Interviewer: The target is a bacterial protein-tyrosine-phosphatase: MNTKPIRLLFLCTGNSCRSIMAEAITNHYSNGRHLAFSAGSFPTGNIHPKAIETLTNHGIKPNAPRSKSWNEFKSESIDLVITVCDQAARESCPIFPGHPKKLHWSIPDPAKAEGSEMEINAAFEEVFNQLKQRIEKELLS

The starting nanobody is: QLQLVESGGGLVQAGGSMRLSCAASRNSDFANMGWHRQAPGKQRELVAKIFILRTNYADSVKGRFTISRDNTKNTVYLQMNSLKVEDTAVYYCAAHDSDENKEYWGQGTQVTVSS

The predicted pose of the binder on its target:
Amino acid sequence: MNTKPIRLLFLCTGNSCRSIMAEAITNHYSNGRHLAFSAGSFPTGNIHPKAIETLTNHGIKPNAPRSKSWNEFKSESIDLVITVCDQAARESCPIFPGHPKKLHWSIPDPAKAEGSEMEINAAFEEVFNQLKQRIEKELLS
Amino acid sequence: QLQLVESGGGLVQAGGSMRLSCAASRNSDFANMGWHRQAPGKQRELVAKIFILRTNYADSVKGRFTISRDNTKNTVYLQMNSLKVEDTAVYYCAAHDSDENKEYWGQGTQVTVSS
Repeated sequence: MNTKPIRLLFLCTGNSCRSIMAEAITNHYSNGRHLAFSAGSFPTGNIHPKAIETLTNHGIKPNAPRSKSWNEFKSESIDLVITVCDQAARESCPIFPGHPKKLHWSIPDPAKAEGSEMEINAAFEEVFNQLKQRIEKELLS
Repeated sequence: QLQLVESGGGLVQAGGSMRLSCAASRNSDFANMGWHRQAPGKQRELVAKIFILRTNYADSVKGRFTISRDNTKNTVYLQMNSLKVEDTAVYYCAAHDSDENKEYWGQGTQVTVSS
């Protein structure tokens, strides 16, 4: 049915890179079937500039992206929660209304990449590609 | 290591019904499970797929087939009603394991619809 989008919450500890990108990629390709959000257990409060840069290079404009606590979603209706880093998967999520289903994706942290600017950009590009493949394979197809 | 085991196939007359089952050998977080089929001389085609919160059906089976899932047993079912001779095929179960990011397939079960 298309009267109401499937509501997804992507979780990562900092909510600054991976979960931000996952949210934007899902919303960009979903054609209105999914409404994605992101949050963190210990949000940094800032979004990594290369997360936004990488999305922009793929023609994706995130809608008002913000690093935020998963506690903001305690009263939200969420259908599916996806942890995108191993650390978040080990943390205790708050109880969300409706008892959403859970998935886990083990995605490397691009913010830990070291080296030249080019090598760091490549790390963000690789994470983008991994997230897009997961979203397409597990959520959209 | 992970195995999908199909059952329920066989011979049925046109207009009849049949239910296929596919059980995973252990619990896992399956992002989707589904059924494909391959008729003699044709390529394998999607029949039905159940995601966490939605289902997809091939146009040729809409209204006749129903996919469902029993989460306590990691089992997916395909209820096939109003069967036609052209539904004759080997039916394969498939599941995508989100933890491993890996797709698994069963060995297939024969469904034969006689006129």

Designer: All structures and binding effects discussed here are inferred by computation rather than observed.

Interviewer: Numbering each chain sequentially, what does the binder substitution D29Y do in CDR1?

Designer: Asp29 has no assignable contacts, because the starting design cannot be placed reliably on the target. The mutant ranks worse. Its placement is also uncertain, so contacts offer no explanation.

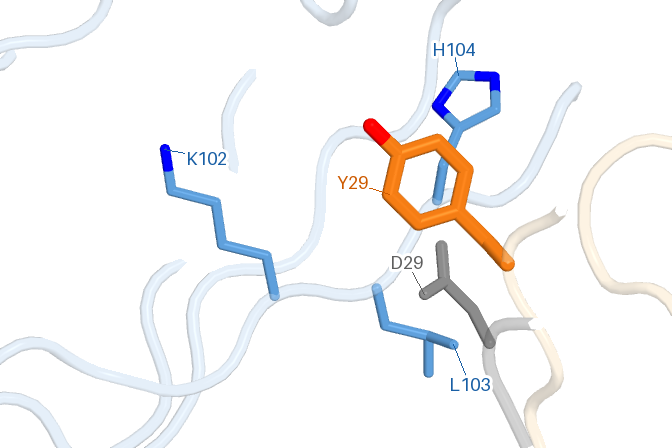
D29Y is shown with target Lys102, Leu103 and His104, the old side chain in gray, the new in orange and target residues in blue. Dashes in these pictures mark polar contacts in a single prediction; some don't hold up in repeat predictions, and the text doesn't count them.

Interviewer: What about A31Y in CDR1 together with N101Q in CDR3?

Designer: Neither Ala31 nor Asn101 has a dependable partner on the target. The pair gives a poorer predicted binder, still without a settled position, and the two effects cannot be separated.

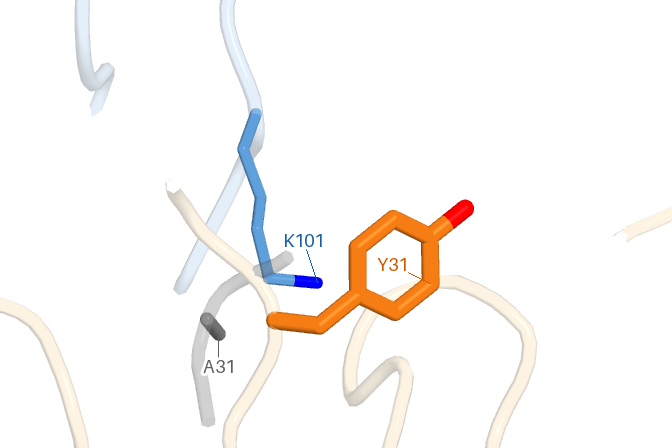
A31Y appears with target Lys101, the old binder laid onto the new pose.

Interviewer: And I52L, in CDR2?

Designer: The contacts of Ile52 are likewise unknown, and this mutant also ranks below the start. Its binding mode is too uncertain to suggest why.

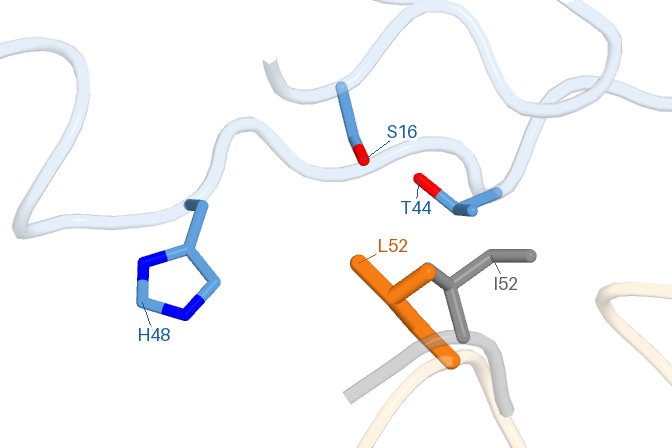
I52L is drawn with target Ser16, Thr44 and His48, the old binder laid onto the new pose.

Interviewer: How does D99T fare in CDR3?

Designer: Asp99 has no trustworthy contacts to compare. The modelled interface improves, making this the best design so far. Thr99 forms a backbone-to-backbone hydrogen bond with target His104, in a strand. Threonine favors an extended backbone more than aspartate does, which may help it pair there.

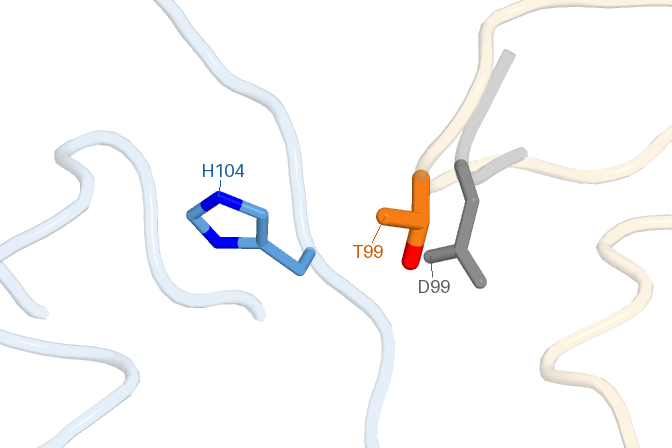
D99T is shown with target His104.

Interviewer: With Thr99 kept, what does N56Y do in CDR2?

Designer: Asn56 only grazes Ser141, at the target's C-terminus. The mutant ranks worse. Tyr56 finds no lasting contact with the target, so the larger side chain apparently offers nothing in return for its bulk.

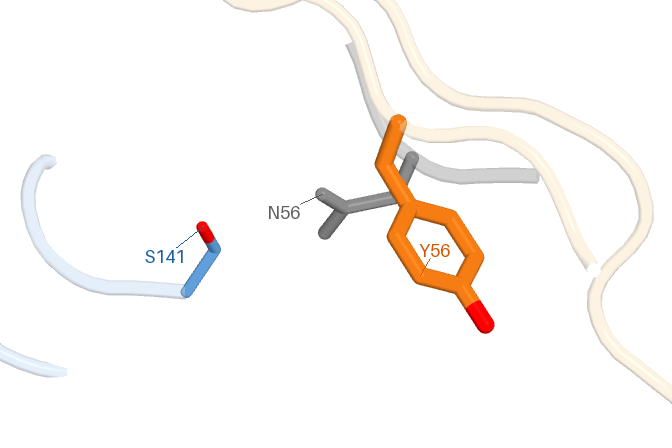
N56Y is shown with target Ser141.

Interviewer: What happens with S98K, in CDR3?

Designer: Ser98 rests against target Leu103, makes a backbone hydrogen bond to Arg134 and hydrogen-bonds to Glu138. The mutant is a far poorer predicted binder and can no longer be placed reliably. Lysine might seem suited to a nearby glutamate, but it is probably too long for the space serine occupies.

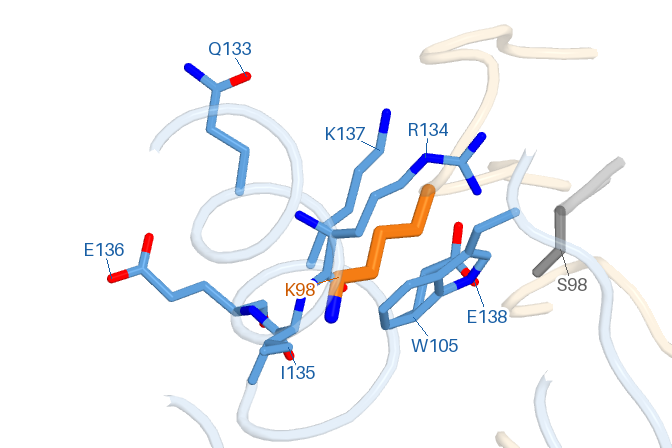
S98K is laid onto the earlier pose, with target residues including Trp105, Arg134, Lys137 and Glu138.

Interviewer: And F51Q, in CDR2?

Designer: Phe51 lies against target Ser141. Replacing it is expected to reduce affinity, and the binder's position becomes uncertain. The ring may support that contact or the shape of CDR2 in a way flexible, polar glutamine cannot.

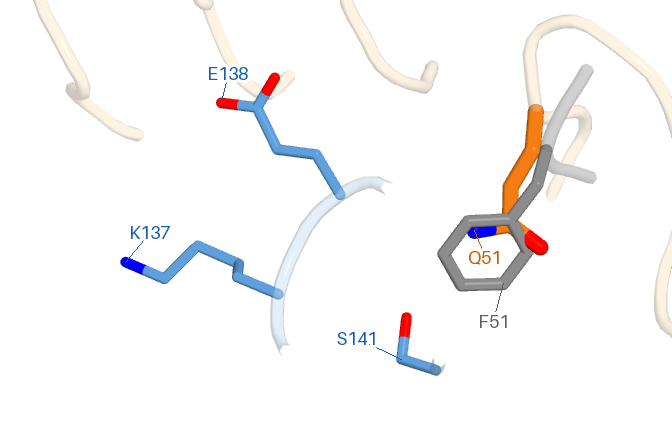
F51Q appears with target Lys137, Glu138 and Ser141.

Interviewer: What if D29Y is combined with N101Y?

Designer: Binder Asp29 just brushes target Lys102 and Leu103, while binder Asn101 contacts target Arg134. The mutant ranks better and becomes the best design so far. Tyr29 lies along the target strand at Lys102, Leu103 and His104, and Tyr101 covers Gln133, Arg134 and Lys137 on a target helix. Binder Ala31 and Thr99 gain packing with target Leu103 and His104 respectively, while binder Phe51 loses Ser141 and Ser98 loses Leu103.

The rings probably help by covering more surface, though this pair cannot apportion the credit. D29Y alone ranks worse in the starting design, so its effect may depend on the surrounding sequence.

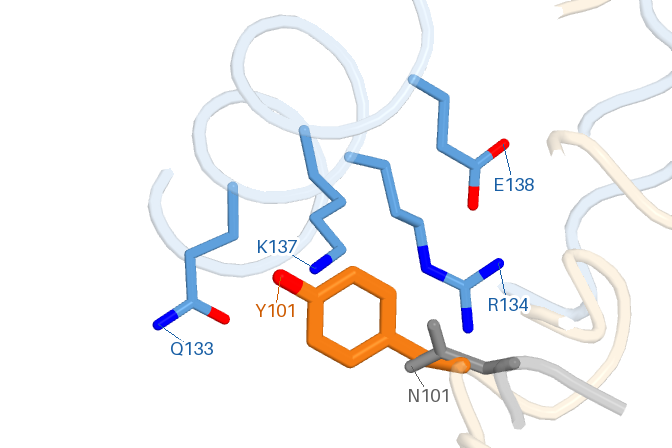
N101Y is drawn with target Gln133, Arg134, Lys137 and Glu138.

Interviewer: From that design, what do R54K and Y101S do together?

Designer: Arg54, in CDR2, hydrogen-bonds to the backbone of target Ser141, and Tyr101 sits on the target helix. The modelled interface deteriorates sharply, leaving no dependable binding mode. Serine probably cannot replace the ring's packing, but losing the arginine may also matter.

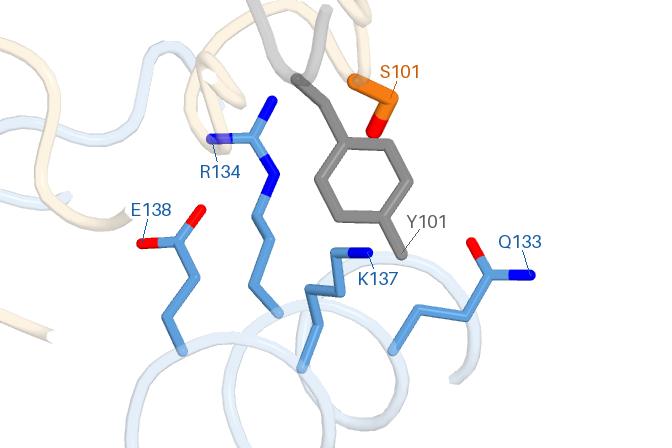
Y101S is laid onto the earlier pose, with target Gln133, Arg134, Lys137 and Glu138.

Interviewer: How about L53F, in CDR2?

Designer: Leu53 touches only target Ile6. The substitution is expected to enhance affinity and joins the best design so far. Phe53 keeps Ile6 and also reaches target Asp79, Leu80 and Lys101. Its broad ring seems to cover this partly hydrophobic patch more fully than leucine does.

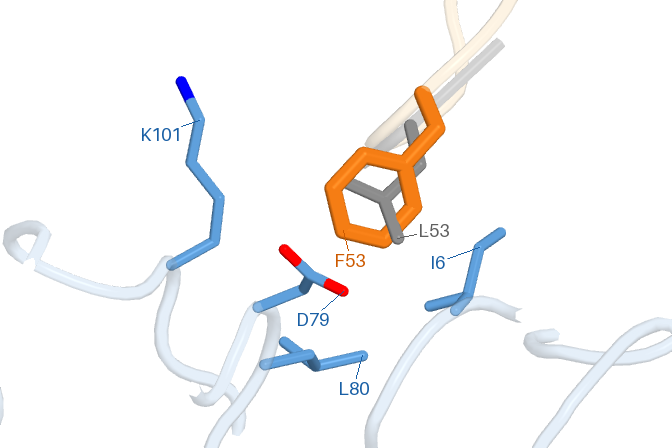
L53F is shown with target Ile6, Asp79, Leu80 and Lys101.

Interviewer: With Phe53 in place, what does Y29R do?

Designer: Tyr29 spans target Lys102, Leu103 and His104. The mutant ranks far worse. Arg29 retains Lys102 and Leu103 but misses His104. Elsewhere, binder Arg54 settles against target Ser141, and binder Lys49 approaches the similarly charged target Lys137. Lost ring packing and charge repulsion may both contribute.

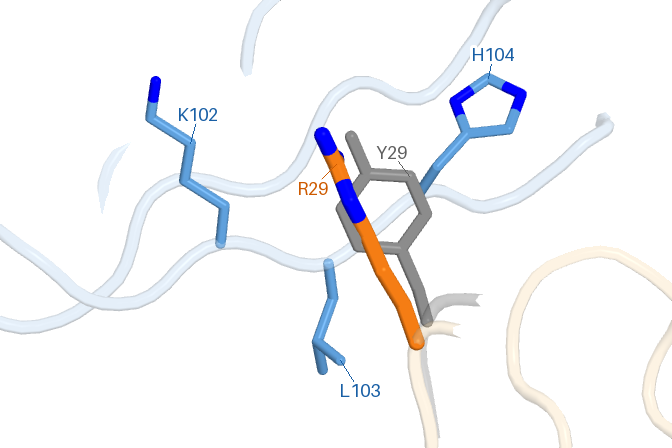
Y29R appears with target Lys102, Leu103 and His104.

Interviewer: And Y29K?

Designer: This replaces the same tyrosine on the same target strand, and gives a much poorer predicted binder. Lys29 hardly reaches target Lys102, binder Ala31 loses target Leu103, and binder Lys49 again nears target Lys137. A flexible, positive chain appears to be a poor replacement for a flat ring beside a target lysine.

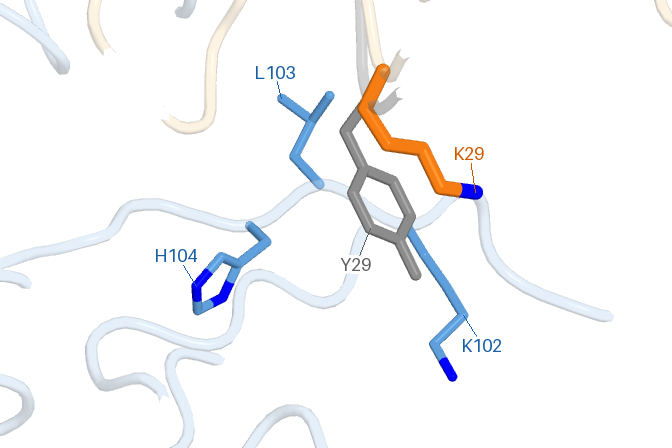
Y29K is drawn with target Lys102, Leu103 and His104.

Interviewer: What comes of F53R?

Designer: Phe53 covers target Ile6, Asp79, Leu80 and Lys101. With arginine, the modelled interface deteriorates, even though Arg53 forms a salt bridge with target Asp79 and a hydrogen bond to the backbone of Pro5. The binder shifts: its Tyr29 trades target Lys102 and His104 for Lys101, and its Ala31 leaves target Glu138. Binder Asn32 gains a hydrogen bond to the Glu138 backbone, and binder Phe51 meets Ile6. The new interactions apparently do not repay the lost packing.

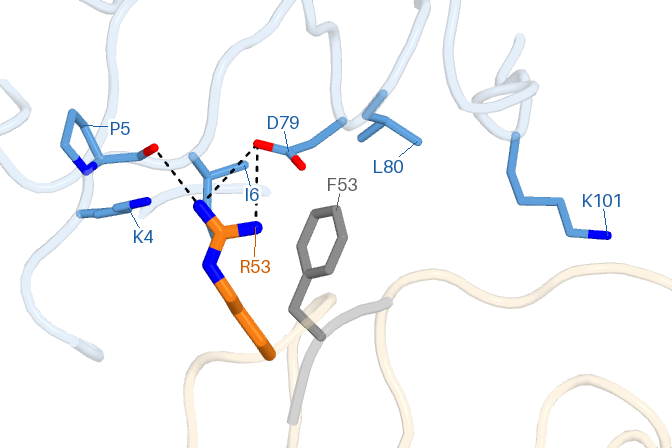
F53R is shown with target residues including Pro5, Ile6, Asp79 and Lys101.

Interviewer: How does H96N fare in CDR3?

Designer: His96 leans on target Lys137 and Glu138 and hydrogen-bonds to the latter. The mutant ranks worse. Asn96 holds no consistent target contact, and the salt bridge between binder Glu103 and target Lys137 disappears too. Asparagine can form hydrogen bonds, but probably lacks the reach needed here.

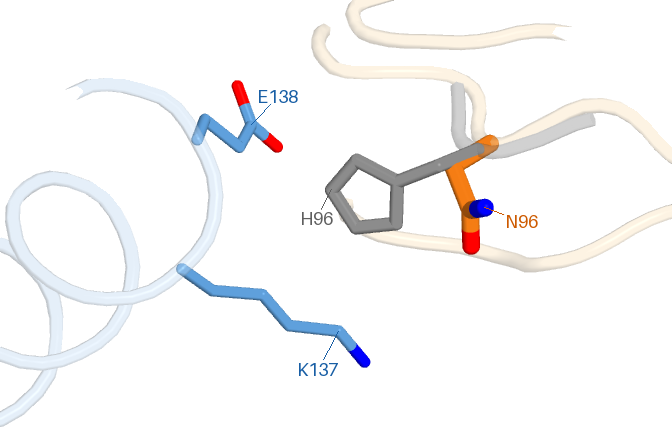
H96N appears with target Lys137 and Glu138.

Interviewer: What about Y29D with A31S?

Designer: Tyr29 lies along target Lys102 to His104, and Ala31 touches target Leu103 and Glu138. The pair is expected to reduce affinity greatly. Ser31 keeps alanine's partners, but Asp29 has no stable contact, and binder Thr99 loses a backbone hydrogen bond with target Ser106. That points toward position 29, although neither substitution is isolated.

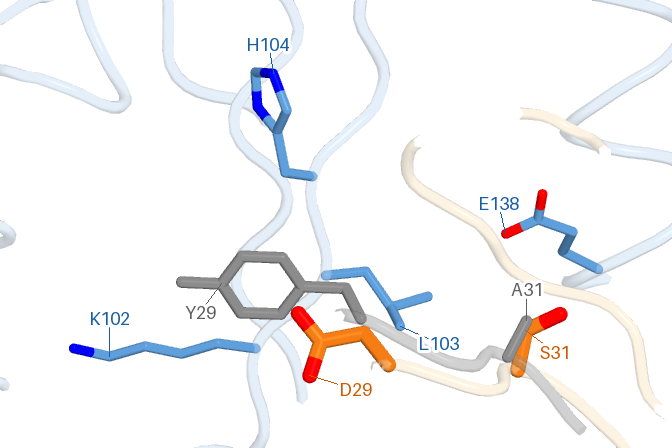
A31S and Y29D are drawn with target Lys102, Leu103, His104 and Glu138.

Interviewer: What does F53I do?

Designer: It removes the ring lying across target Ile6, Asp79, Leu80 and Lys101, and the mutant ranks much worse. Ile53 reaches only Ile6, as leucine does, and the backbone bond between binder Thr99 and target Ser106 is lost. Hydrophobicity alone seems insufficient without the ring's size and shape.

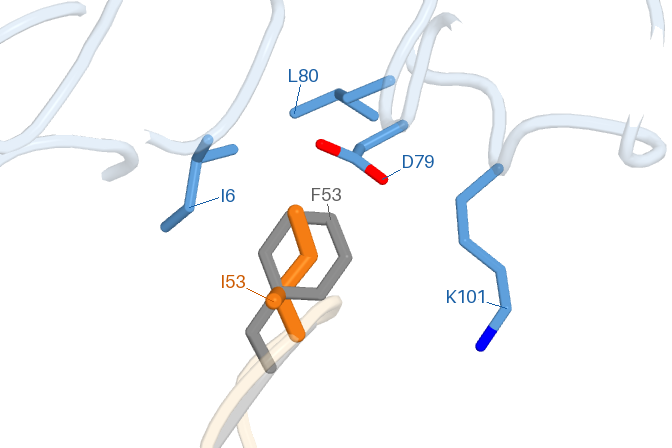
F53I is shown with target Ile6, Asp79, Leu80 and Lys101.

Interviewer: And Y101Q?

Designer: Binder Tyr101 rests on target Gln133, Arg134 and Lys137. The modelled interface deteriorates markedly. Gln101 keeps only Arg134, like the original asparagine. This single substitution isolates the tyrosine's contribution, which probably comes from its ring lying against the long side chains of the helix.

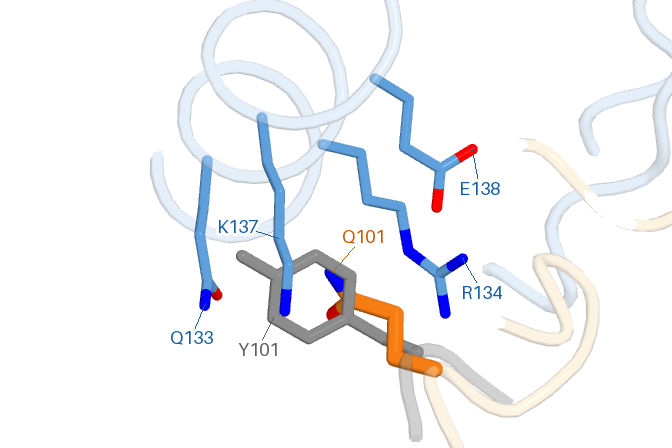
Y101Q appears with target Gln133, Arg134, Lys137 and Glu138.

Interviewer: How do Y29D and I52V fare together?

Designer: Tyr29 covers target Lys102 to His104, while Ile52 contacts target Lys101 and Leu103. The result is a far poorer predicted binder. Asp29 touches only Leu103, Val52 keeps only Lys101, and binder Lys49 comes close to the positive target Lys137. Both smaller side chains cover less of the strand, so either could contribute.

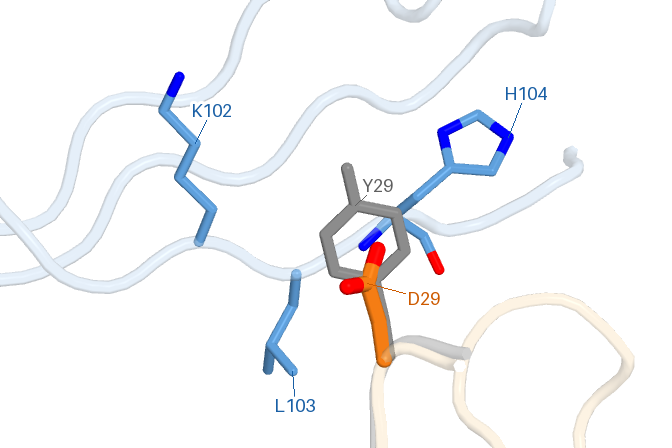
Y29D is drawn with target Lys102, Leu103 and His104.

Interviewer: Which design ranks best overall?

Designer: The one carrying D29Y, L53F, D99T and N101Y, which ranks far better than the start and has a confidently predicted interface. Its sequence is: QLQLVESGGGLVQAGGSMRLSCAASRNSYFANMGWHRQAPGKQRELVAKIFIFRTNYADSVKGRFTISRDNTKNTVYLQMNSLKVEDTAVYYCAAHDSTEYKEYWGQGTQVTVSS

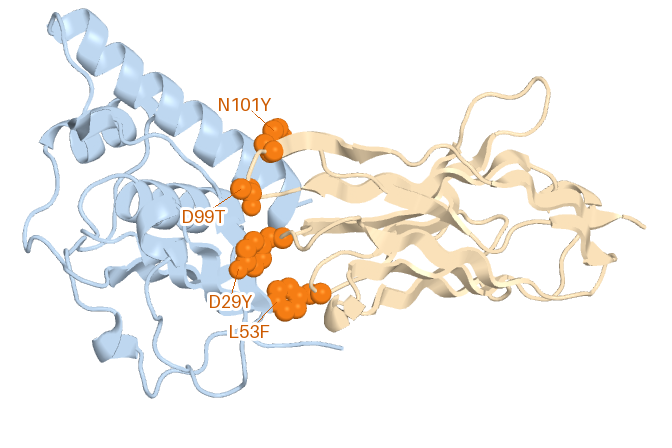
The final complex shows the target in pale blue and the binder in pale orange, with side chains that differ from the start as orange spheres.

Interviewer: What does this target want from a binder?

Designer: The predictions favor aromatic side chains at three binder positions: Tyr29 along the target strand from Lys102 to His104, Phe53 on the patch around target Ile6 and Leu80, and Tyr101 on the target helix at Gln133, Arg134 and Lys137. Binder Ala31 and Ile52 add packing around target Leu103.

They also favor closely fitted polar contacts in CDR3. Binder Thr99 pairs its backbone with target His104 and Ser106, the small Ser98 bonds to target Arg134 and Glu138, His96 also bonds to Glu138, and binder Glu103 forms a salt bridge with target Lys137. Phe51 and Asn56 are best left alone on this evidence.

The predictions argue against charged residues at binder position 29, lysine at 98, asparagine at 96 and smaller polar residues at 101. At 53, they prefer the ring to either an aliphatic side chain or arginine, even when arginine gains a salt bridge.